Designing a minibinder for a Gfo/Idh/MocA family protein

The target is a Gfo/Idh/MocA family protein from Alphaproteobacteria, possibly a single domain of it: MTTWGLIGASTIAAEHMIGAFRSNGGQITSVLSADAERAERYAEAHGITRGMTSLEEMLADPGLDAVYISTTNEKHFAQAMAAIAAGKHVLCEKPLATTIGDA

The starting binder is a 90-residue miniprotein: PSDEDLEEVRREMQEAIKALQKGEIERHIIEIGGIRAEAGVDEDNPNILYAKFEGEAFSFTVALPKNANIEISNEIISVIISAIKSILSQ

Predicted structure:
């Protein structure tokens, strides 16, 4: 069972990705947002164990296997590199991206 | 892409990641049903594998530790195929 953390409390990602994670036997234990209240509300709305504001704390969890990154700003690449350095698998829609479809 | 195309992409890419982890190949590219998928070893960091899945309505990138658990890697690819199917079903 793969344990996922969501980097970004994206409503659009929730339309397709949360269902995809769960239908493949995965569980989602955390969601990260810079806004603590947004992270908590998102976690509650989607049955996610915790909302978080610290990327470092999320990545330090030895039970976390993979992260899904839904941010579209310059932080996207740094978040991916931090997750890789912590030994996590990284899935993102449109790498590092500013627009859909750019590689 | 048909359901059969999506299953072929899943199989090809899961096998490609396994072969990449074993060092049997360094890159694999397919184009099936309008989906272009590529897997390989990252040029800047040889301990990282990448996989990309691109179509008209989606673009997914995966980064994997080269020595990661293959079962997790296989699940991530299945997740991507499920997500693509969901996106295309709208």

Every structure and binding verdict here is a prediction from a modeled interface, not a measurement.

Q: The starting binder is the first template. Its Ile76 rests on the target's Trp4 and His89, and its Gln90 on target His16. What does I76L/Q90F do?

A: Predicted affinity is about the same, so the template stays. Leu76 keeps both partners, Phe90 reaches target Glu15 as well as His16, and binder Ala68 leaves target His89. Leucine probably fills much the same space as isoleucine.

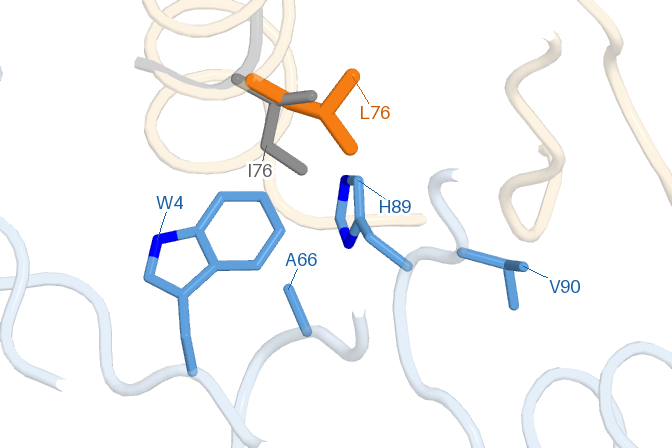
I76L near target Trp4 and His89, with the old side chain gray, the new one orange and target residues blue. Throughout, dashed lines are the polar contacts of just the one model drawn; only those that persist from model to model count as bonds in the text.

Q: Binder Ile72 touches target Asp65 and His89, Ser86 hydrogen-bonds to target His16, Gln90 leans on that histidine, and Glu54 has no steady partner. How does E54K/I72L/S86K/Q90R fare?

A: The mutant is predicted to bind more weakly. Leu72 keeps its partners and adds target Thr2, but Lys86 shifts to target Ala20, and neither Arg90 nor Lys54 makes lasting contact. Letting go of target His16 may explain the loss, though contacts elsewhere also disappear.

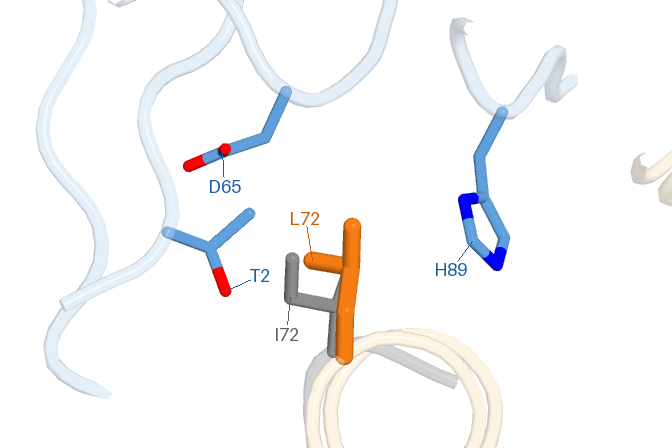
I72L beside target Thr2, Asp65 and His89.

Q: Binder Phe60 lies against target Met17, Leu91 and Glu93, while Ser78 grazes target Asn24. What follows when both change, along with Glu54 and Ile72, in E54M/F60I/I72E/S78E?

A: Predicted affinity decreases sharply. No reliable bound arrangement emerges, so new contacts cannot be read. Removing the aromatic ring and putting a charge in place of Ile72 are both plausible causes.

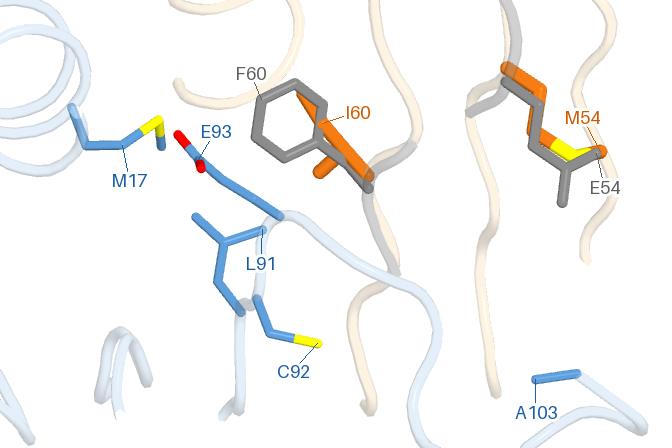
F60I and E54M, with target Met17, Leu91 and Glu93.

Q: Binder Ser59 pairs its backbone with that of target Lys94, Pro65 touches target Gly87 and Lys88, and Ser86 and Gln90 meet target His16. What about S59W/P65Y/S86Q/Q90N?

A: There is little predicted change. Trp59 keeps the pairing and also leans on target Lys94, while Tyr65 touches target Gly87 and His89. Gln86 meets target His16 without a hydrogen bond, and Asn90 disengages. Added and lost contacts may offset each other.

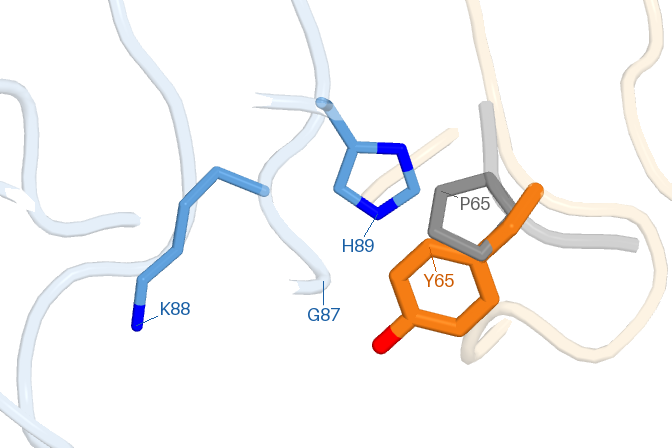
P65Y next to target Gly87, Lys88 and His89.

Q: On the binder's second helix, Glu75 hydrogen-bonds to target Thr2 and the Gly26 backbone, and Ser82 to target Asn24. Binder Ile87 and Gln90 touch target His16. What does E75K/S82R/I87F/Q90T bring?

A: It brings a predicted loss. Lys75 only brushes target Met1 and Thr2, and Arg82 lies on target Ala20 and Ser23 without the old bond. Phe87 stays on target His16, which Thr90 hardly reaches. The missing hydrogen bonds are a likely cause.

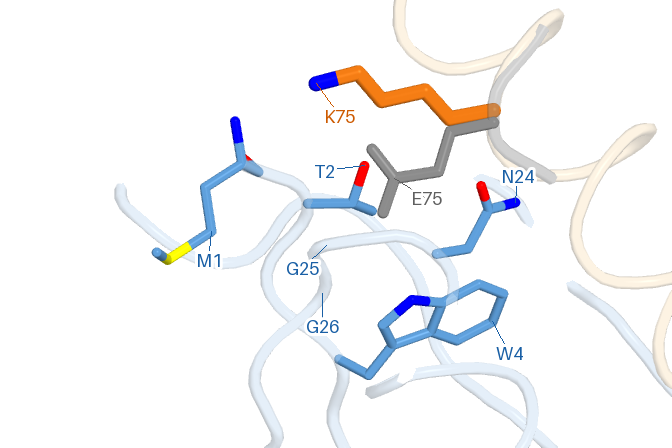
E75K among target Met1, Thr2, Asn24 and Gly26.

Q: Binder Phe60 and Ile80 meet on target Leu91, from a strand and a helix respectively, while Ile72 covers target Asp65 and His89. How does E54L/F60L/I72A/I80T compare with the template?

A: It is predicted to bind far more weakly. Leu60 retains only target Glu93, Thr80 scarcely reaches target Leu91, and Ala72 just grazes target His89. Leu54 remains out of contact. The smaller side chains probably leave the hydrophobic interface underfilled, although their effects cannot be separated.

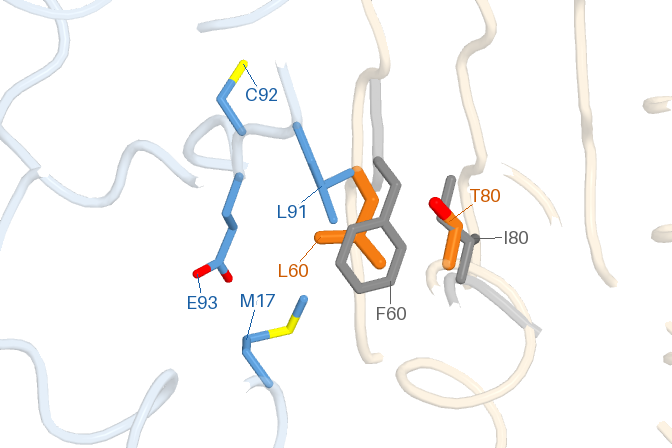
F60L and I80T around target Met17, Leu91 and Glu93.

Q: Binder Val79 nestles among target Ala20, Phe21 and Asn24, and Ala19 has no steady target contact. What happens in A19L/S59V/V79I/Q90D, which also alters the partners of target Lys94 and His16?

A: Predicted affinity decreases. Ile79 adds target Trp4, but Val59 loses the backbone bond to target Lys94, and Asp90 brings a negative charge near target Glu15. Frayed strand pairing, crowding at position 79 or repulsion could each contribute.

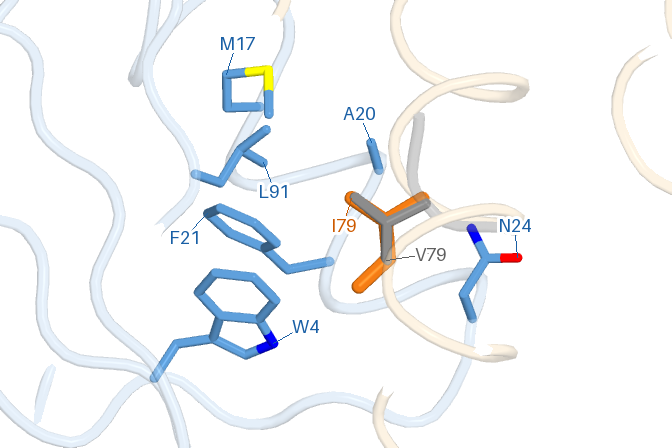
V79I amid target Trp4, Ala20, Phe21 and Asn24.

Q: Binder Thr61 pairs its backbone with target Cys92 and touches target Pro95. What comes of changing it alongside Val79, in T61V/V79I?

A: The predicted loss is large. Val61 keeps the backbone bond and touches target Lys94 instead of Pro95, while Ile79 again adds target Trp4. These contacts do not explain the drop. Valine resembles threonine but lacks its hydroxyl, so that group may matter, or Ile79 may be too bulky.

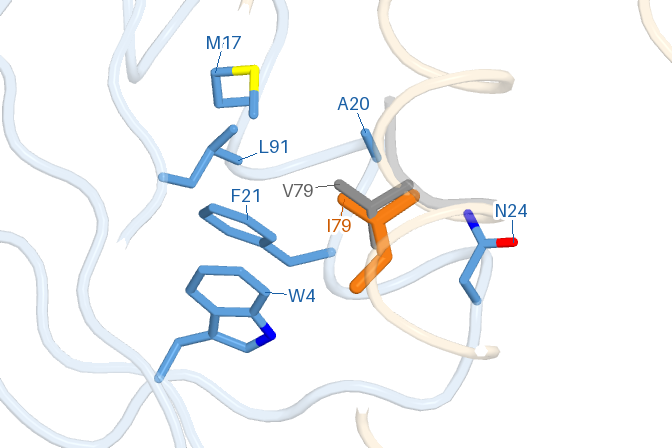
V79I with target Trp4, Met17, Phe21 and Leu91.

Q: Within the binder's second helix, Ile76 contacts target Trp4 and His89, and Ile80 contacts target Leu91. What is expected of I76P/I80P?

A: Predicted affinity decreases steeply, and the binder cannot be placed with confidence. Proline lacks the backbone NH needed for helical hydrogen bonding, so two prolines about a turn apart probably disrupt this helix.

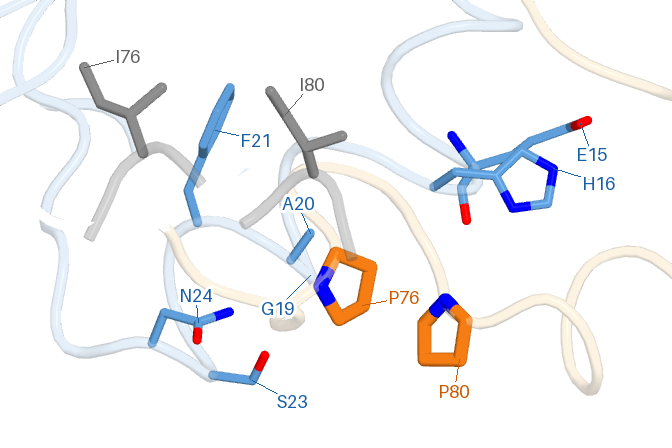
I76P and I80P laid onto the template's pose, with target His16, Ala20, Phe21 and Asn24.

Q: Binder Leu64, on the fourth strand, touches target His89, and the terminal Gln90 touches target His16. How does L64M/Q90E fare?

A: This mutant is predicted to bind more tightly and becomes the template. Met64 stays on target His89, and Glu90 gains a hydrogen bond to target His16 despite the like charge of nearby Glu15. Binder Ala68 leaves target His89, and Glu75 loses its bond to target Gly26. The new bond or a better fit of flexible methionine may outweigh these costs.

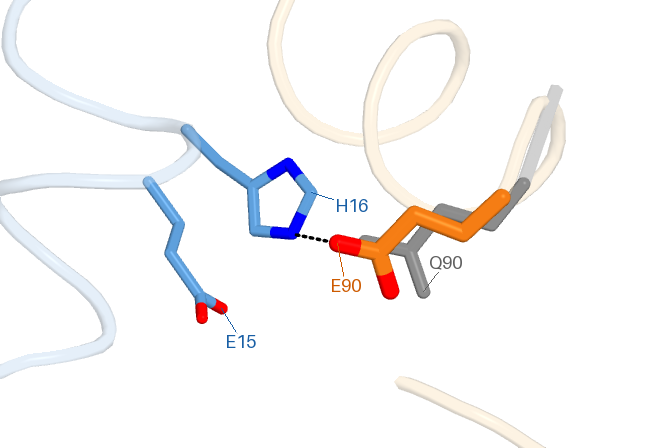
Q90E beside target Glu15 and His16.

Q: In this template, Ser59 and Thr61 pair with target Lys94 and Cys92, and Thr61 also touches target Leu96. Binder Asp42 grazes target Ile100, and Ile72 covers target Asp65 and His89. What does D42M/S59N/T61I/I72S do?

A: Predicted affinity decreases. Both backbone bonds survive, and Met42, Asn59 and Ile61 lean on target Ile100, Lys94 and Ala97, respectively. Ser72, however, hardly reaches its neighbors. That lost packing, or another replacement of Thr61, may be responsible.

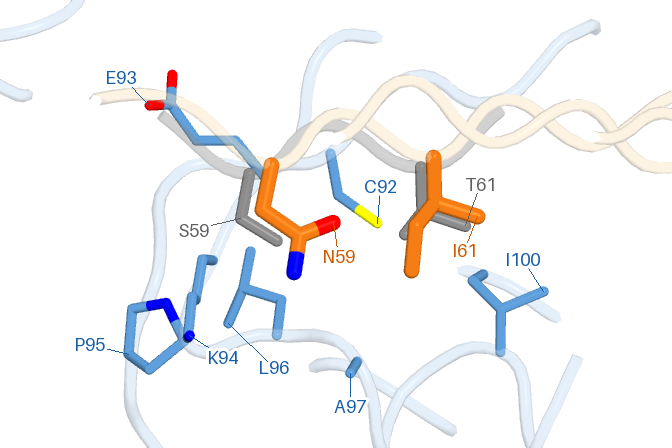
T61I and S59N along target Cys92, Lys94, Leu96 and Ala97.

Q: Binder Ala63 pairs with the backbone of target Val90 and touches target Ile84. Binder Pro65, Ile80 and Ser86 meet target Gly87, Leu91 and His16, respectively. What follows from A63Q/P65D/I80E/S86G?

A: A large predicted loss follows, with no trustworthy model of the complex. Glu80 would press a charge against a hydrophobic side chain, Gln63 may crowd the paired strands, and Gly86 may loosen the helix.

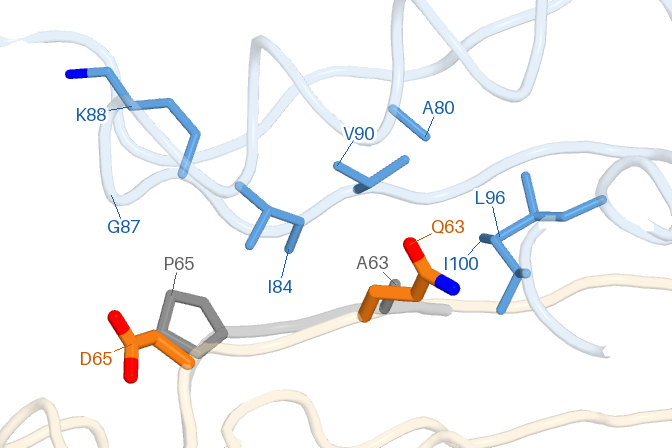
A63Q and P65D laid onto the template's pose, near target Ile84, Gly87 and Val90.

Q: Binder Ala68 skims target His89 from a loop, while Ser82 touches target Ala20 and hydrogen-bonds to target Asn24. What about A68L/S82K?

A: The mutant is predicted to bind more weakly. Leu68 still only skims the histidine. Lys82 bonds to target Asn24 and the Ser23 backbone but leaves Ala20, and binder Glu75 loses its packing against target Thr2. An extra hydrogen bond need not help, perhaps because a long lysine is costly to hold still.

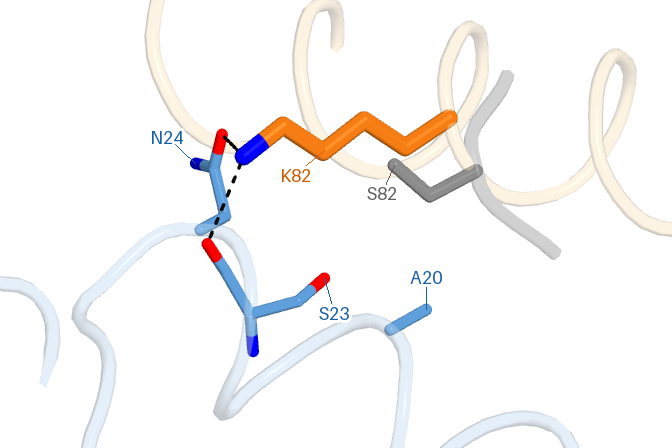
S82K facing target Ala20, Ser23 and Asn24.

Q: Binder Pro65 rests on target Gly87, and Glu75 both touches and hydrogen-bonds to target Thr2. How does P65K/E75L compare?

A: The result is a predicted loss. Lys65 keeps the glycine contact, but Leu75 cannot make the bond and only brushes target Thr2 and Asn24. Binder Ile72 also leaves target Asp65, and Ser73 loses a hydrogen bond to target His89. A polar anchor at position 75 may steady this end of the helix.

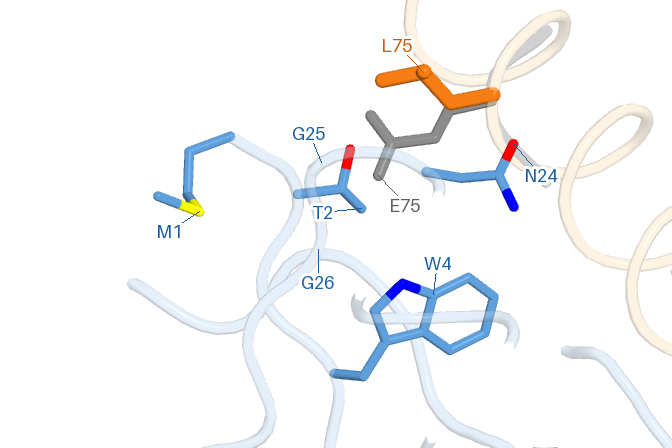
E75L near target Thr2, Trp4 and Asn24.

Q: Binder Glu75 bonds to target Thr2, and Ile76 sits on target Trp4 and His89. Binder His28 and Val41, in the first two strands, have no steady target partners. What does H28Y/V41I/E75S/I76T bring?

A: Predicted affinity increases, and all four swaps enter the template. Ser75 preserves the bond, Thr76 keeps both partners, and binder Val79 now reaches target Trp4. Shorter side chains may let the helix settle better. Tyr28 and Ile41 remain out of contact but could help through the binder's fold.

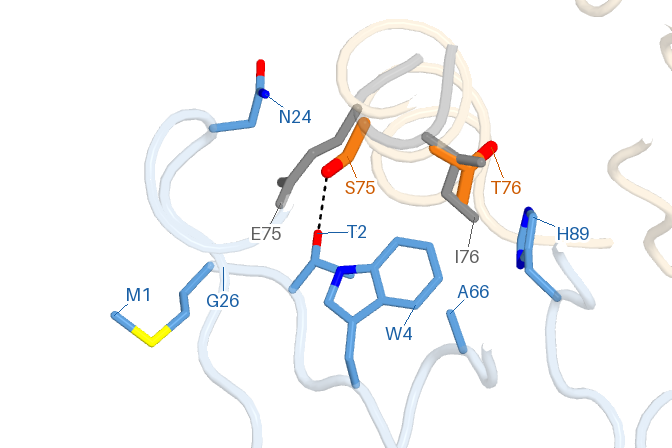
E75S and I76T with target Thr2, Trp4 and His89.

Q: Binder Tyr50, Ala68 and Ser78 lightly touch target Ile100, His89 and Asn24, respectively, and Glu54 has no steady partner. What happens with Y50F/E54Q/A68E/S78D?

A: The mutant is predicted to bind much more weakly. Phe50 meets target Gly101 and Asp78 meets target Asn24, while Gln54 and Glu68 make no lasting contact. Binder Ile72 leaves target Thr2, and both the Ser73 backbone bond and Thr76 packing at target His89 vanish. The swaps may unseat the start of the helix indirectly.

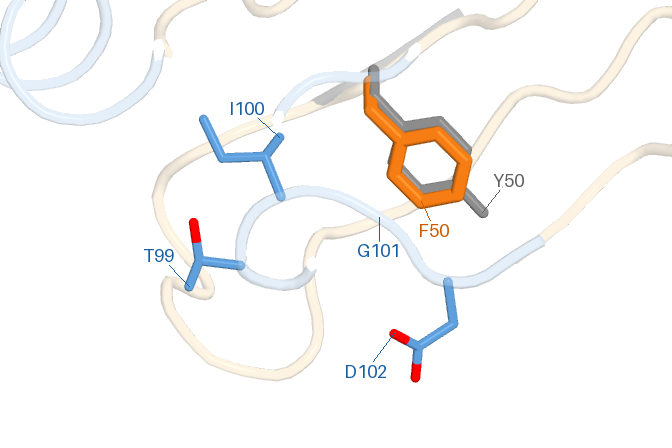
Y50F beside target Thr99, Ile100 and Gly101.

Q: Binder Ser75 and Glu90 hydrogen-bond to target Thr2 and His16, while Glu26 and Asn74 lack steady target contacts. How does E26R/N74L/S75E/E90Q, which restores two starting residues, fare?

A: Predicted affinity holds about level, and the template stays. Glu75 and Gln90 make the same bonds, Arg26 and Leu74 stay out of contact, and packing elsewhere is both gained and lost. The bonds may matter more than which of these residues supplies them.

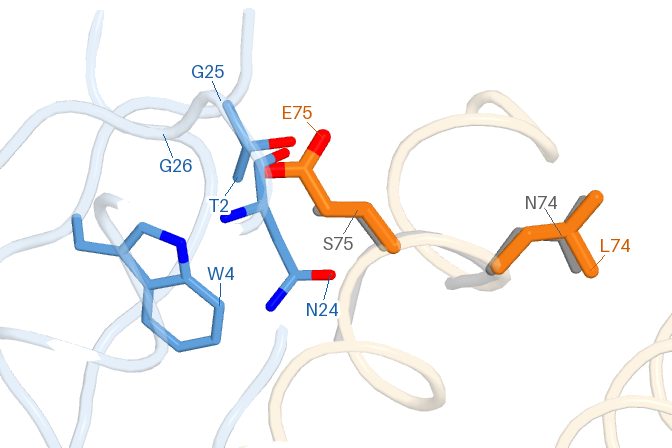
S75E and N74L near target Thr2, Trp4 and Asn24.

Q: Binder Thr61 pairs with target Cys92, and Ser82 touches target Ala20 while bonding to target Asn24. What does T61G/S82A do?

A: Predicted affinity decreases. Gly61 retains the backbone bond, Ala82 keeps the packing but loses the hydrogen bond, and binder Thr76 leaves target His89. Glycine may make the strand too flexible, and the missing serine hydroxyl may add to the cost.

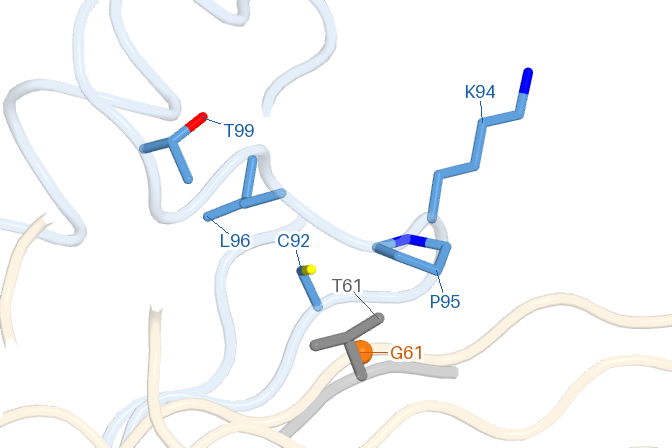
T61G opposite target Cys92, Lys94 and Pro95.

Q: Binder Asp42 grazes target Thr99 and Ile100, Ser78 grazes target Asn24, Ser59 pairs with target Lys94, and Lys52 has no steady partner. What comes of D42N/K52R/S59A/S78Y?

A: Predicted binding is essentially unchanged, so the swaps are not kept. Asn42 bonds to the backbone of target Ile100, Arg52 reaches target Ala97, and Tyr78 lies on target Asn24. Ala59 keeps its pairing and adds packing there. These extra contacts, probably at the rim, seem to yield little together.

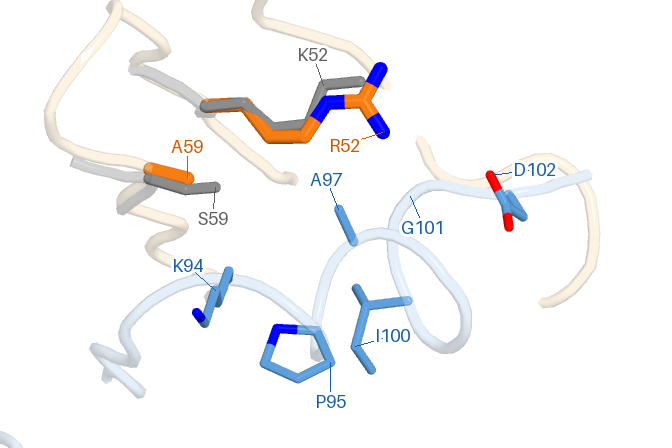
S59A and K52R with target Lys94, Ala97 and Ile100.

The best design overall carries H28Y/V41I/L64M/E75S/I76T/Q90E and is predicted to bind far more tightly than the starting binder: PSDEDLEEVRREMQEAIKALQKGEIERYIIEIGGIRAEAGIDEDNPNILYAKFEGEAFSFTVAMPKNANIEISNSTISVIISAIKSILSE

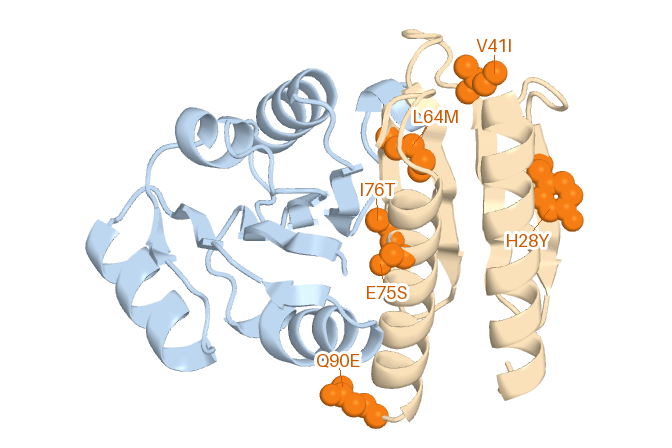
The whole final complex, with the target pale blue, the binder pale orange and side chains that differ from the start as orange spheres.

The predictions favor a binder that pairs one strand with the target and lays a helix beside it. On the strand, binder positions 59, 61 and 63 make backbone bonds to target Lys94, Cys92 and Val90. Position 59 accepts serine, alanine or tryptophan, whereas every mutant replacing Thr61 shows a predicted loss. The hydrophobic contacts favor Phe60 and Ile80 on target Leu91, Met64 and Ile72 on target His89, and Val79 against target Ala20 and Phe21. Threonine, isoleucine or leucine at position 76 can cover target Trp4.

Along the helix and at its end, the predictions favor well-placed polar groups: serine or glutamate at 75 for target Thr2, serine at 82 for target Asn24, and Ser86 with glutamate or glutamine at 90 for target His16. They disfavor shrinking or charging positions 72 and 80, removing the Phe60 ring, enlarging Val79, placing long basic side chains at 82 and putting prolines in the helix. Because every mutant combines swaps, each of these preferences remains an inference.